Side-chain swaps in a minibinder against a RelE/ParE family toxin

The target was a type II toxin-antitoxin system RelE/ParE family toxin from an Ignavibacteriales bacterium.

Target sequence: MNFIVNFTFDAAADLKEIYKYILFNDSERSADNFVDNLRSKCLELKSYPHRGHVPPELQLLHIQDFLEIHYKTYRIIYRINKKDVLIHCILDGRREMEKLLQERLLG

Starting binder: EESEEERSKREVLELLDLIDNSDDPEEILRAAREYLEEMGGSSKAKMILWFAKREVAQRLGKEDVINIDDWDAR

Predicted structure:
Amino acid sequence: MNFIVNFTFDAAADLKEIYKYILFNDSERSADNFVDNLRSKCLELKSYPHRGHVPPELQLLHIQDFLEIHYKTYRIIYRINKKDVLIHCILDGRREMEKLLQERLLG
Amino acid sequence: EESEEERSKREVLELLDLIDNSDDPEEILRAAREYLEEMGGSSKAKMILWFAKREVAQRLGKEDVINIDDWDAR
């Protein structure tokens, strides 16, 4: 069973900003490799949408609607509705996450 | 003198800046599509077109998500 994987506009913007950051601070090859591998990680959700886990910051708030997978230090936060996977944000896990997750996911 | 690698990086950064800042959605899509054609449909160029499509969709007020499979579209 294949799920449809979509990005919110905000999640796509997150990815663009990460790409620009790596491109500016490292190299085109590093930025390209990062994005290729991140895309591959997200594509796994087509077949294994439930492989993620509830972010600990949200579990503490008894919010279990979101799952996360990781690529390097980045957290890819998504939710599942029927056959749809919706990626809500891609965040650097080295940042303080509780306030950021509440702002990005709970509004 | 700027190496080929430095030129490529500069061109990508300029294209991304155009996507962020241009007031003309048609310019955004045209620039991204021209880059894709120039780069022979490379994975990077497909991703940049994907970013351009998102930017244009947002400006036109379309309440939509963008599909990961559109990343492979030309």

All structures and binding effects here were computed, and none was tested experimentally.

Trial 1. Given K9W, the binder was predicted to bind worse than the starting design. In the binder's first helix, K9 had hydrogen-bonded to the backbone of target L23 and D26. Tryptophan lost those bonds, gained a backbone hydrogen bond with target E28 and still lay against L23 and F24. Its bulky ring may have fitted poorly.

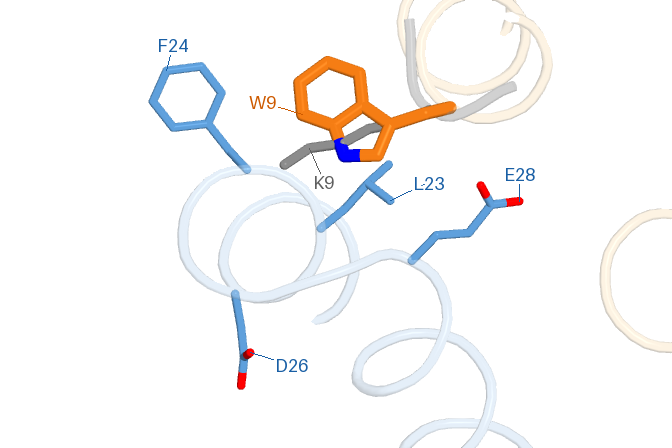
K9W beside target L23, F24, D26 and E28, with the old side chain gray, the new one orange and target residues blue. Only one of the repeated predictions is pictured each time, with dashes for its possible hydrogen bonds; some don't hold up in repeat predictions, and the text doesn't count them.

Trial 2. For the K62V variant, predicted binding stayed about the same. This loop lysine had only grazed target F9, and valine made no lasting contact, so little was at stake.

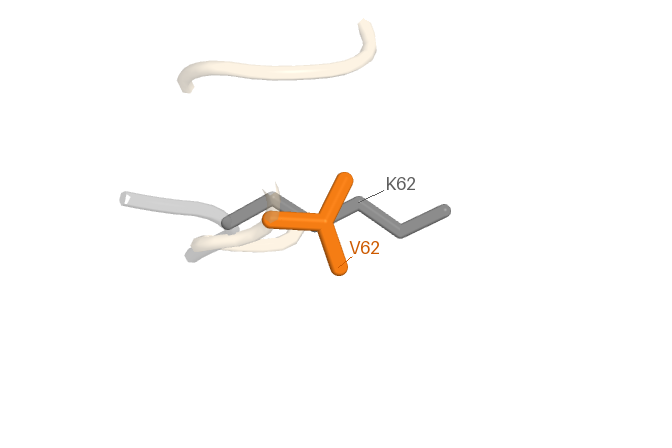
K62V, with no target residue close enough to draw.

Trial 3. In our computational screen, D20E/K44E/W71F was predicted to weaken binding. Binder E20 kept the salt bridges to target K16 and K20. Reversing the charge at 44 broke those to target E28 and D32 and put acid beside acid, though E44 hydrogen-bonded to target Y19. The smaller F71 no longer reached target L15 and V35. Either loss could have mattered.

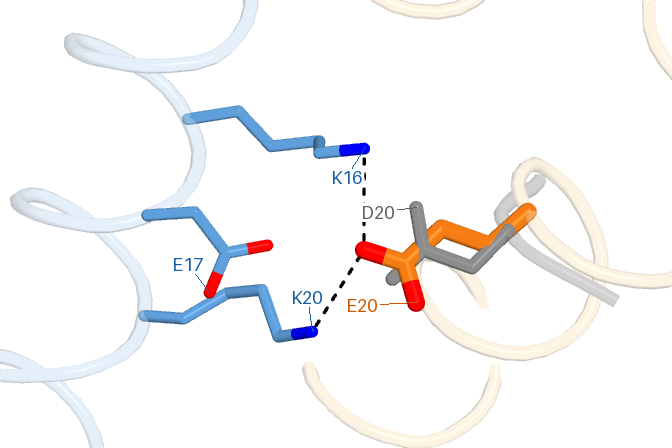
D20E with target K16, E17 and K20.

Trial 4. With D64P, the binder was expected to bind about as well as before. The loop aspartate had scarcely met target F9, whereas proline rested against it and formed a backbone hydrogen bond. Binder V65 lost contact with target F7, perhaps offsetting that gain.

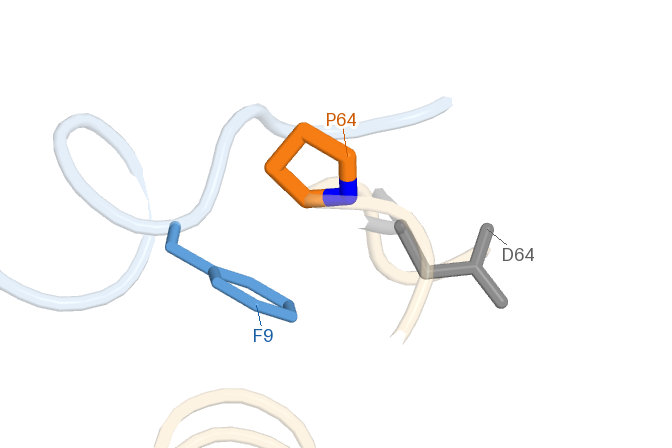
D64P with target F9.

Trial 5. For L16K/Y35F/F51L, predicted binding deteriorated sharply, and the complex could not be modeled reliably. Binder L16 had lain against target Y19 and K20, and binder F51 against target L15 and K16, while binder Y35 was peripheral. A positive charge near target lysines and the loss of an aromatic ring were both plausible causes.

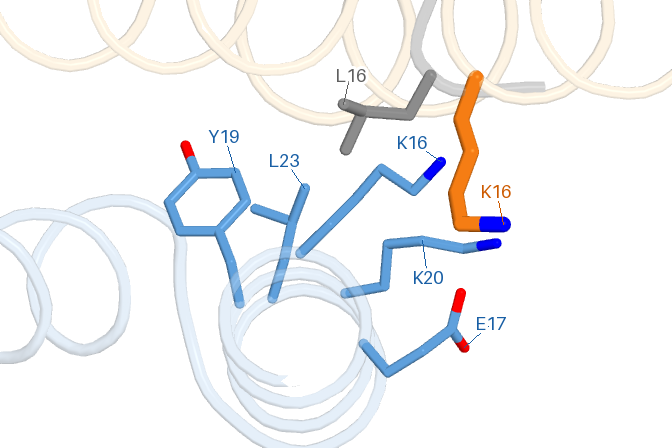
L16K laid onto the earlier design's pose, with target K16, E17, Y19, K20 and L23.

Trial 6. Our screen predicted that R54L would leave binding essentially unchanged. In the third helix, leucine preserved arginine's contacts with target F9 and A12. It gave up a hydrogen bond to the F9 backbone but removed a positive charge near target K16, and these effects may have canceled.

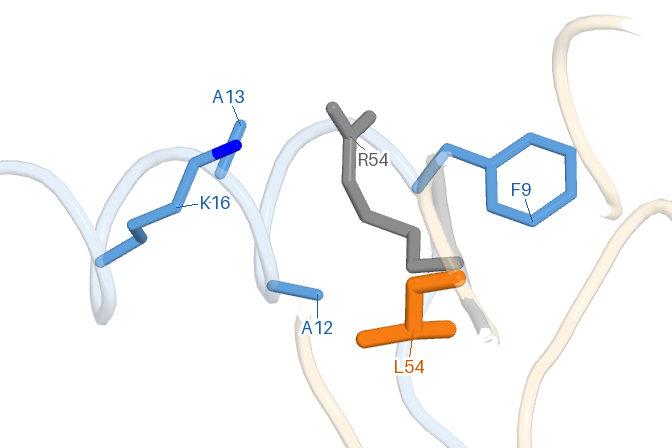
R54L with target F9, A12, A13 and K16.

Trial 7. Given E63G, the binder was predicted to bind better, and this variant replaced the start as the best design so far. The loop glutamate had made no steady contact, and glycine merely brushed target F9, so contacts did not explain the gain. Glycine's flexibility may have helped the loop settle.

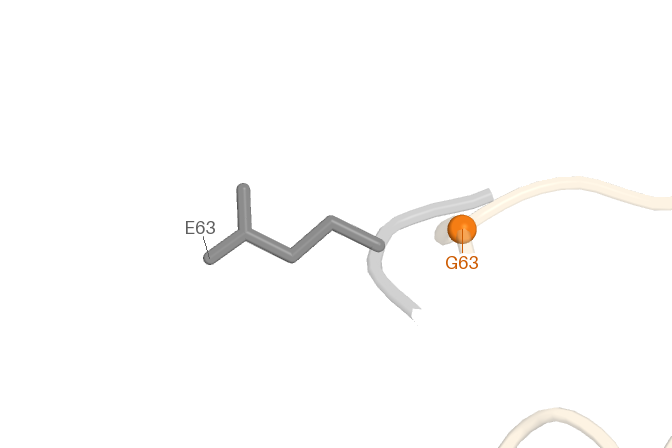
E63G, with no target residue near enough to show.

Trial 8. For R54W/D69L, modeled binding fell below that of the best design so far. Tryptophan kept target A12 but lost arginine's contacts with F9 and A13. In the fourth helix, leucine removed the salt bridge to target K46 and made only glancing contacts. Binder D64 also lost a backbone hydrogen bond to target F9. Neither swap could be blamed individually.

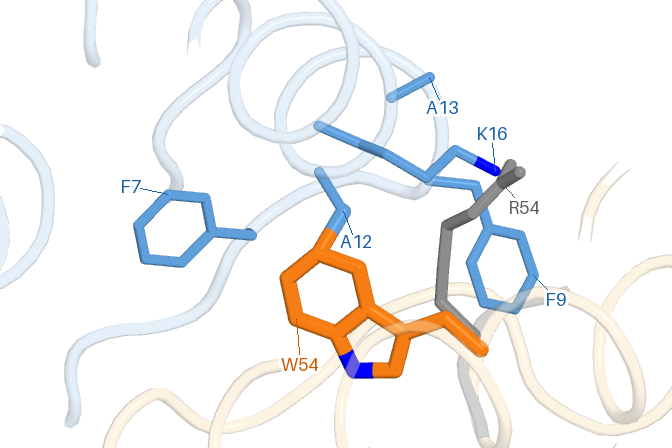
R54W with target F7, F9, A12, A13 and K16.

Trial 9. In the screen, Y35I/R54N/D72E was predicted to weaken binding greatly. Binder N54 touched only target A12, while binder E72 retained the salt bridge to target R39. Binder Y35 had hardly met the target, so isoleucine may instead have disturbed the binder's own fold. The contacts did not account for so large a drop.

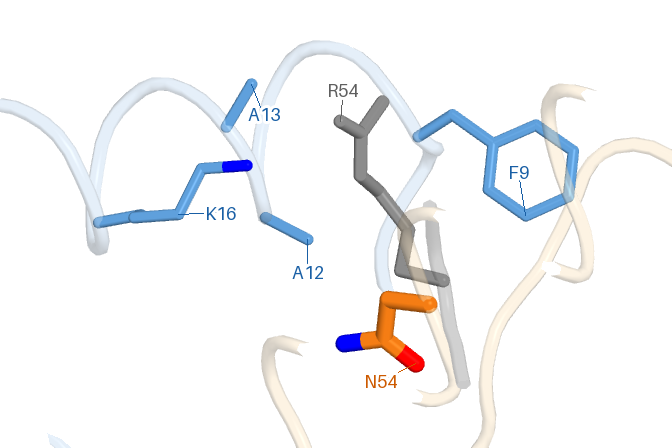
R54N with target F9, A12, A13 and K16.

Trial 10. With S43R/Q58K/V65H, the binder was expected to bind better, and all three swaps joined G63 in the best design so far. Binder R43 turned serine's hydrogen bond with target D36 into a salt bridge, and binder K58 stayed against target F9. On the binder's strand, H65 kept target N6 but lost F7 and L86. The new charge pair was a plausible benefit, though it was not tested alone.

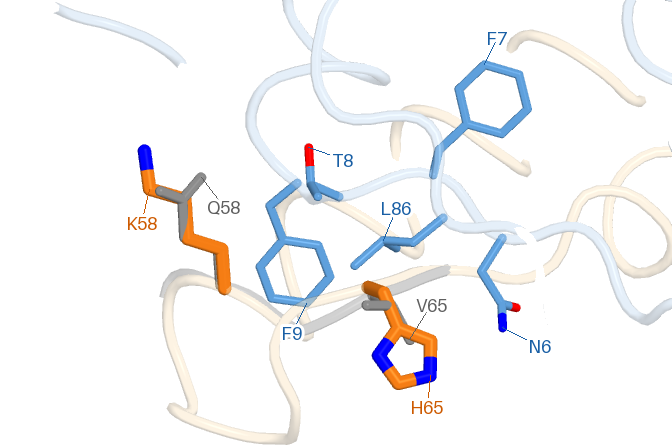
V65H and Q58K with target N6, F7, T8, F9 and L86.

Trial 11. For D72Y, computed binding worsened. Tyrosine lay against target R39 and hydrogen-bonded to target D36, but it could not replace aspartate's salt bridge with R39. That suggested charge pairing was worth more here than extra surface.

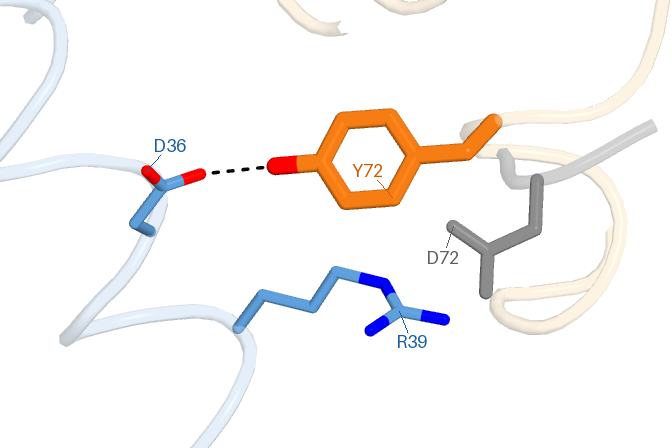
D72Y with target D36 and R39.

Trial 12. Our screen predicted that D64M would weaken binding severely. The backbone hydrogen bond to target F9 disappeared, and methionine only skimmed target F7, T8 and F9. Since proline had been tolerated on the starting design, charge loss alone seemed an unlikely cause. Methionine may have favored a different loop shape.

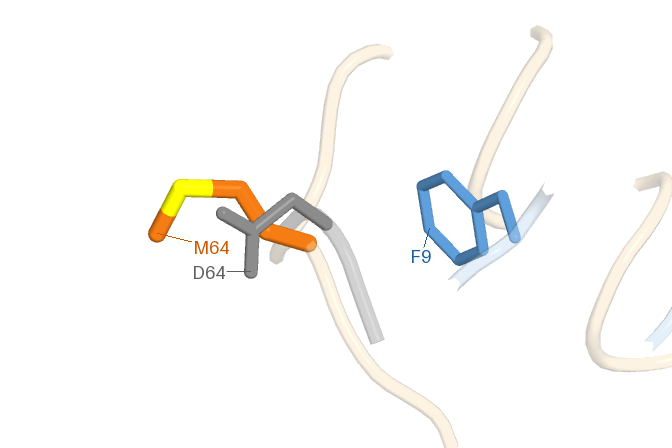
D64M with target F9.

Trial 13. Given K44V/I66N, the binder was predicted to bind far worse. Valine still touched target D32 but lost the salt bridges to it and E28, leaving a nonpolar group beside an acidic patch. Binder N66 preserved the backbone hydrogen bond to target F7, although losing isoleucine might have loosened the binder's own packing.

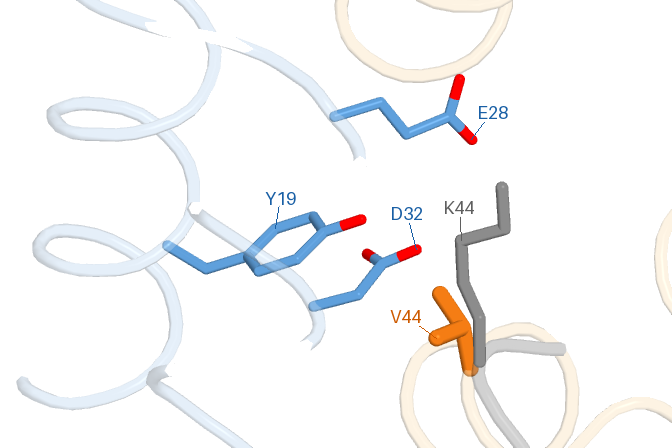
K44V with target Y19, E28 and D32.

Trial 14. For S8R, predicted binding persisted almost unchanged. Arginine replaced serine's hydrogen bond to target E28 with a salt bridge, while binder K9 lost a bond to the backbone of target F24. A charge pair at the edge of the interface apparently added little.

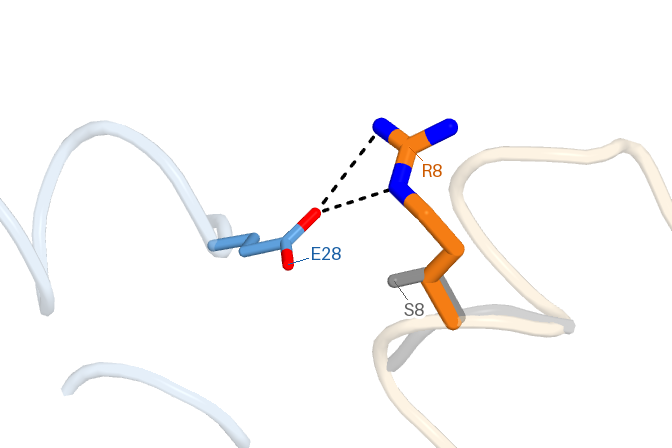
S8R with target E28.

Trial 15. In the screen, K9V/L13Q was predicted to make little difference to binding. Both new residues still touched target L23, but valine lost lysine's hydrogen bonds and its contact with target F24. Those bonds therefore seemed dispensable, which pointed to bulk as the problem with K9W.

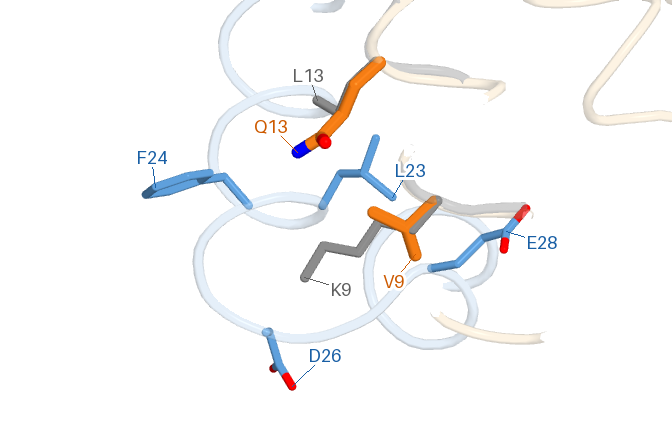
K9V and L13Q with target L23, F24, D26 and E28.

Trial 16. With K44Q/R54A, the binder was expected to bind better, and this became the best design so far. Glutamine traded salt bridges for hydrogen bonds to target Y19 and E28, while alanine gave up most of arginine's contacts and removed its charge near target K16. Binder F51 reached target Y19, and binder K58 paired with target D10. Either swap may have helped. Binder D64 lost its backbone bond to target F9, so that bond was apparently not essential.

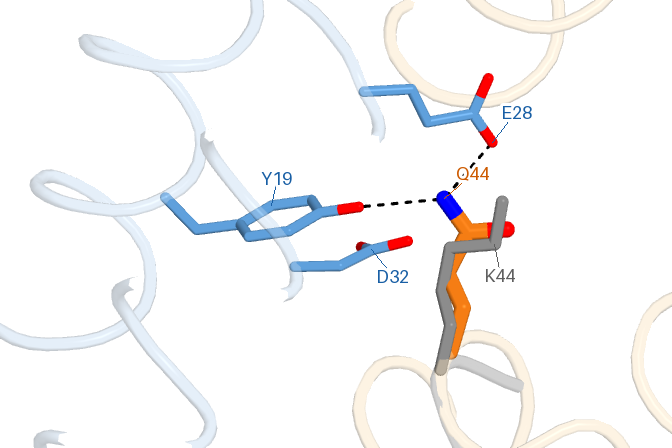
K44Q with target Y19, E28 and D32.

Trial 17. For R43E/F51L/A57P, modeled binding declined. Binder E43 lost the salt bridge to target D36, and binder L51 kept target K16 but no longer reached L15 or Y19. Binder P57 still touched target F9, though proline may have strained the third helix. Any of the three could have contributed.

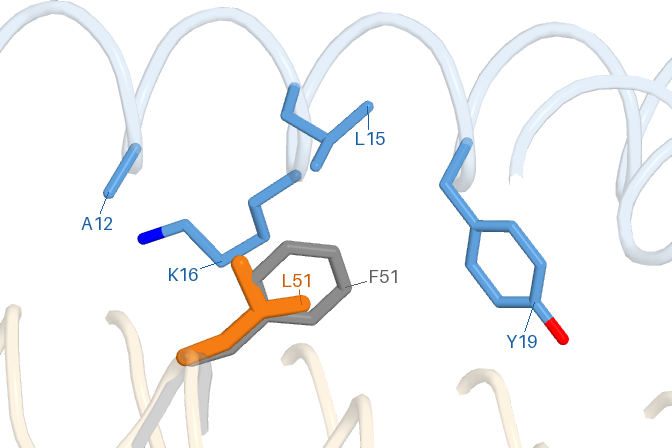
F51L with target A12, L15, K16 and Y19.

The best design overall came from trial 16 and carried S43R/K44Q/R54A/Q58K/E63G/V65H. It was predicted to bind far better than the start, with a confidently modeled interface.

Final binder: EESEEERSKREVLELLDLIDNSDDPEEILRAAREYLEEMGGSRQAKMILWFAKAEVAKRLGKGDHINIDDWDAR

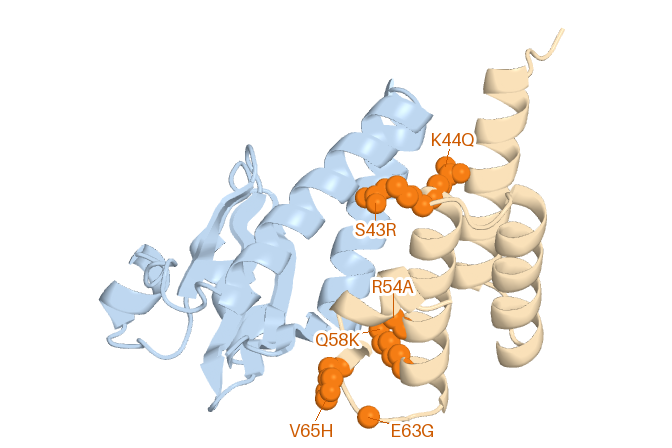
The final complex, with the target pale blue, the binder pale orange and side chains that differ from the start as orange spheres.

The predictions favored keeping a nonpolar core of binder L16, M47, W50, F51, I68 and W71 against target F7, A12, L15, Y19, V35 and L43. Backbone hydrogen bonds from binder I66 and I68 to target F7 and V5 anchored the strand region. These residues were never swapped singly, so their individual importance remained inferred.

Around that core, the models favored matched charges: binder D20, D69 and D72 facing target K16/K20, K46 and R39, respectively, and binder R43 and K58 facing target D36 and D10. On the binder, they also favored glycine at 63 and, as a pair, polar glutamine at 44 with small alanine at 54. Positions 8 and 62 were tolerant of the swaps tried.

The clearest binder swaps to avoid, by these predictions, were tryptophan at 9, methionine at 64 and tyrosine at 72. Evidence from combined swaps also argued against shrinking the core aromatics, charging position 16, or placing acids at 43 and 44 opposite the target's acidic patch.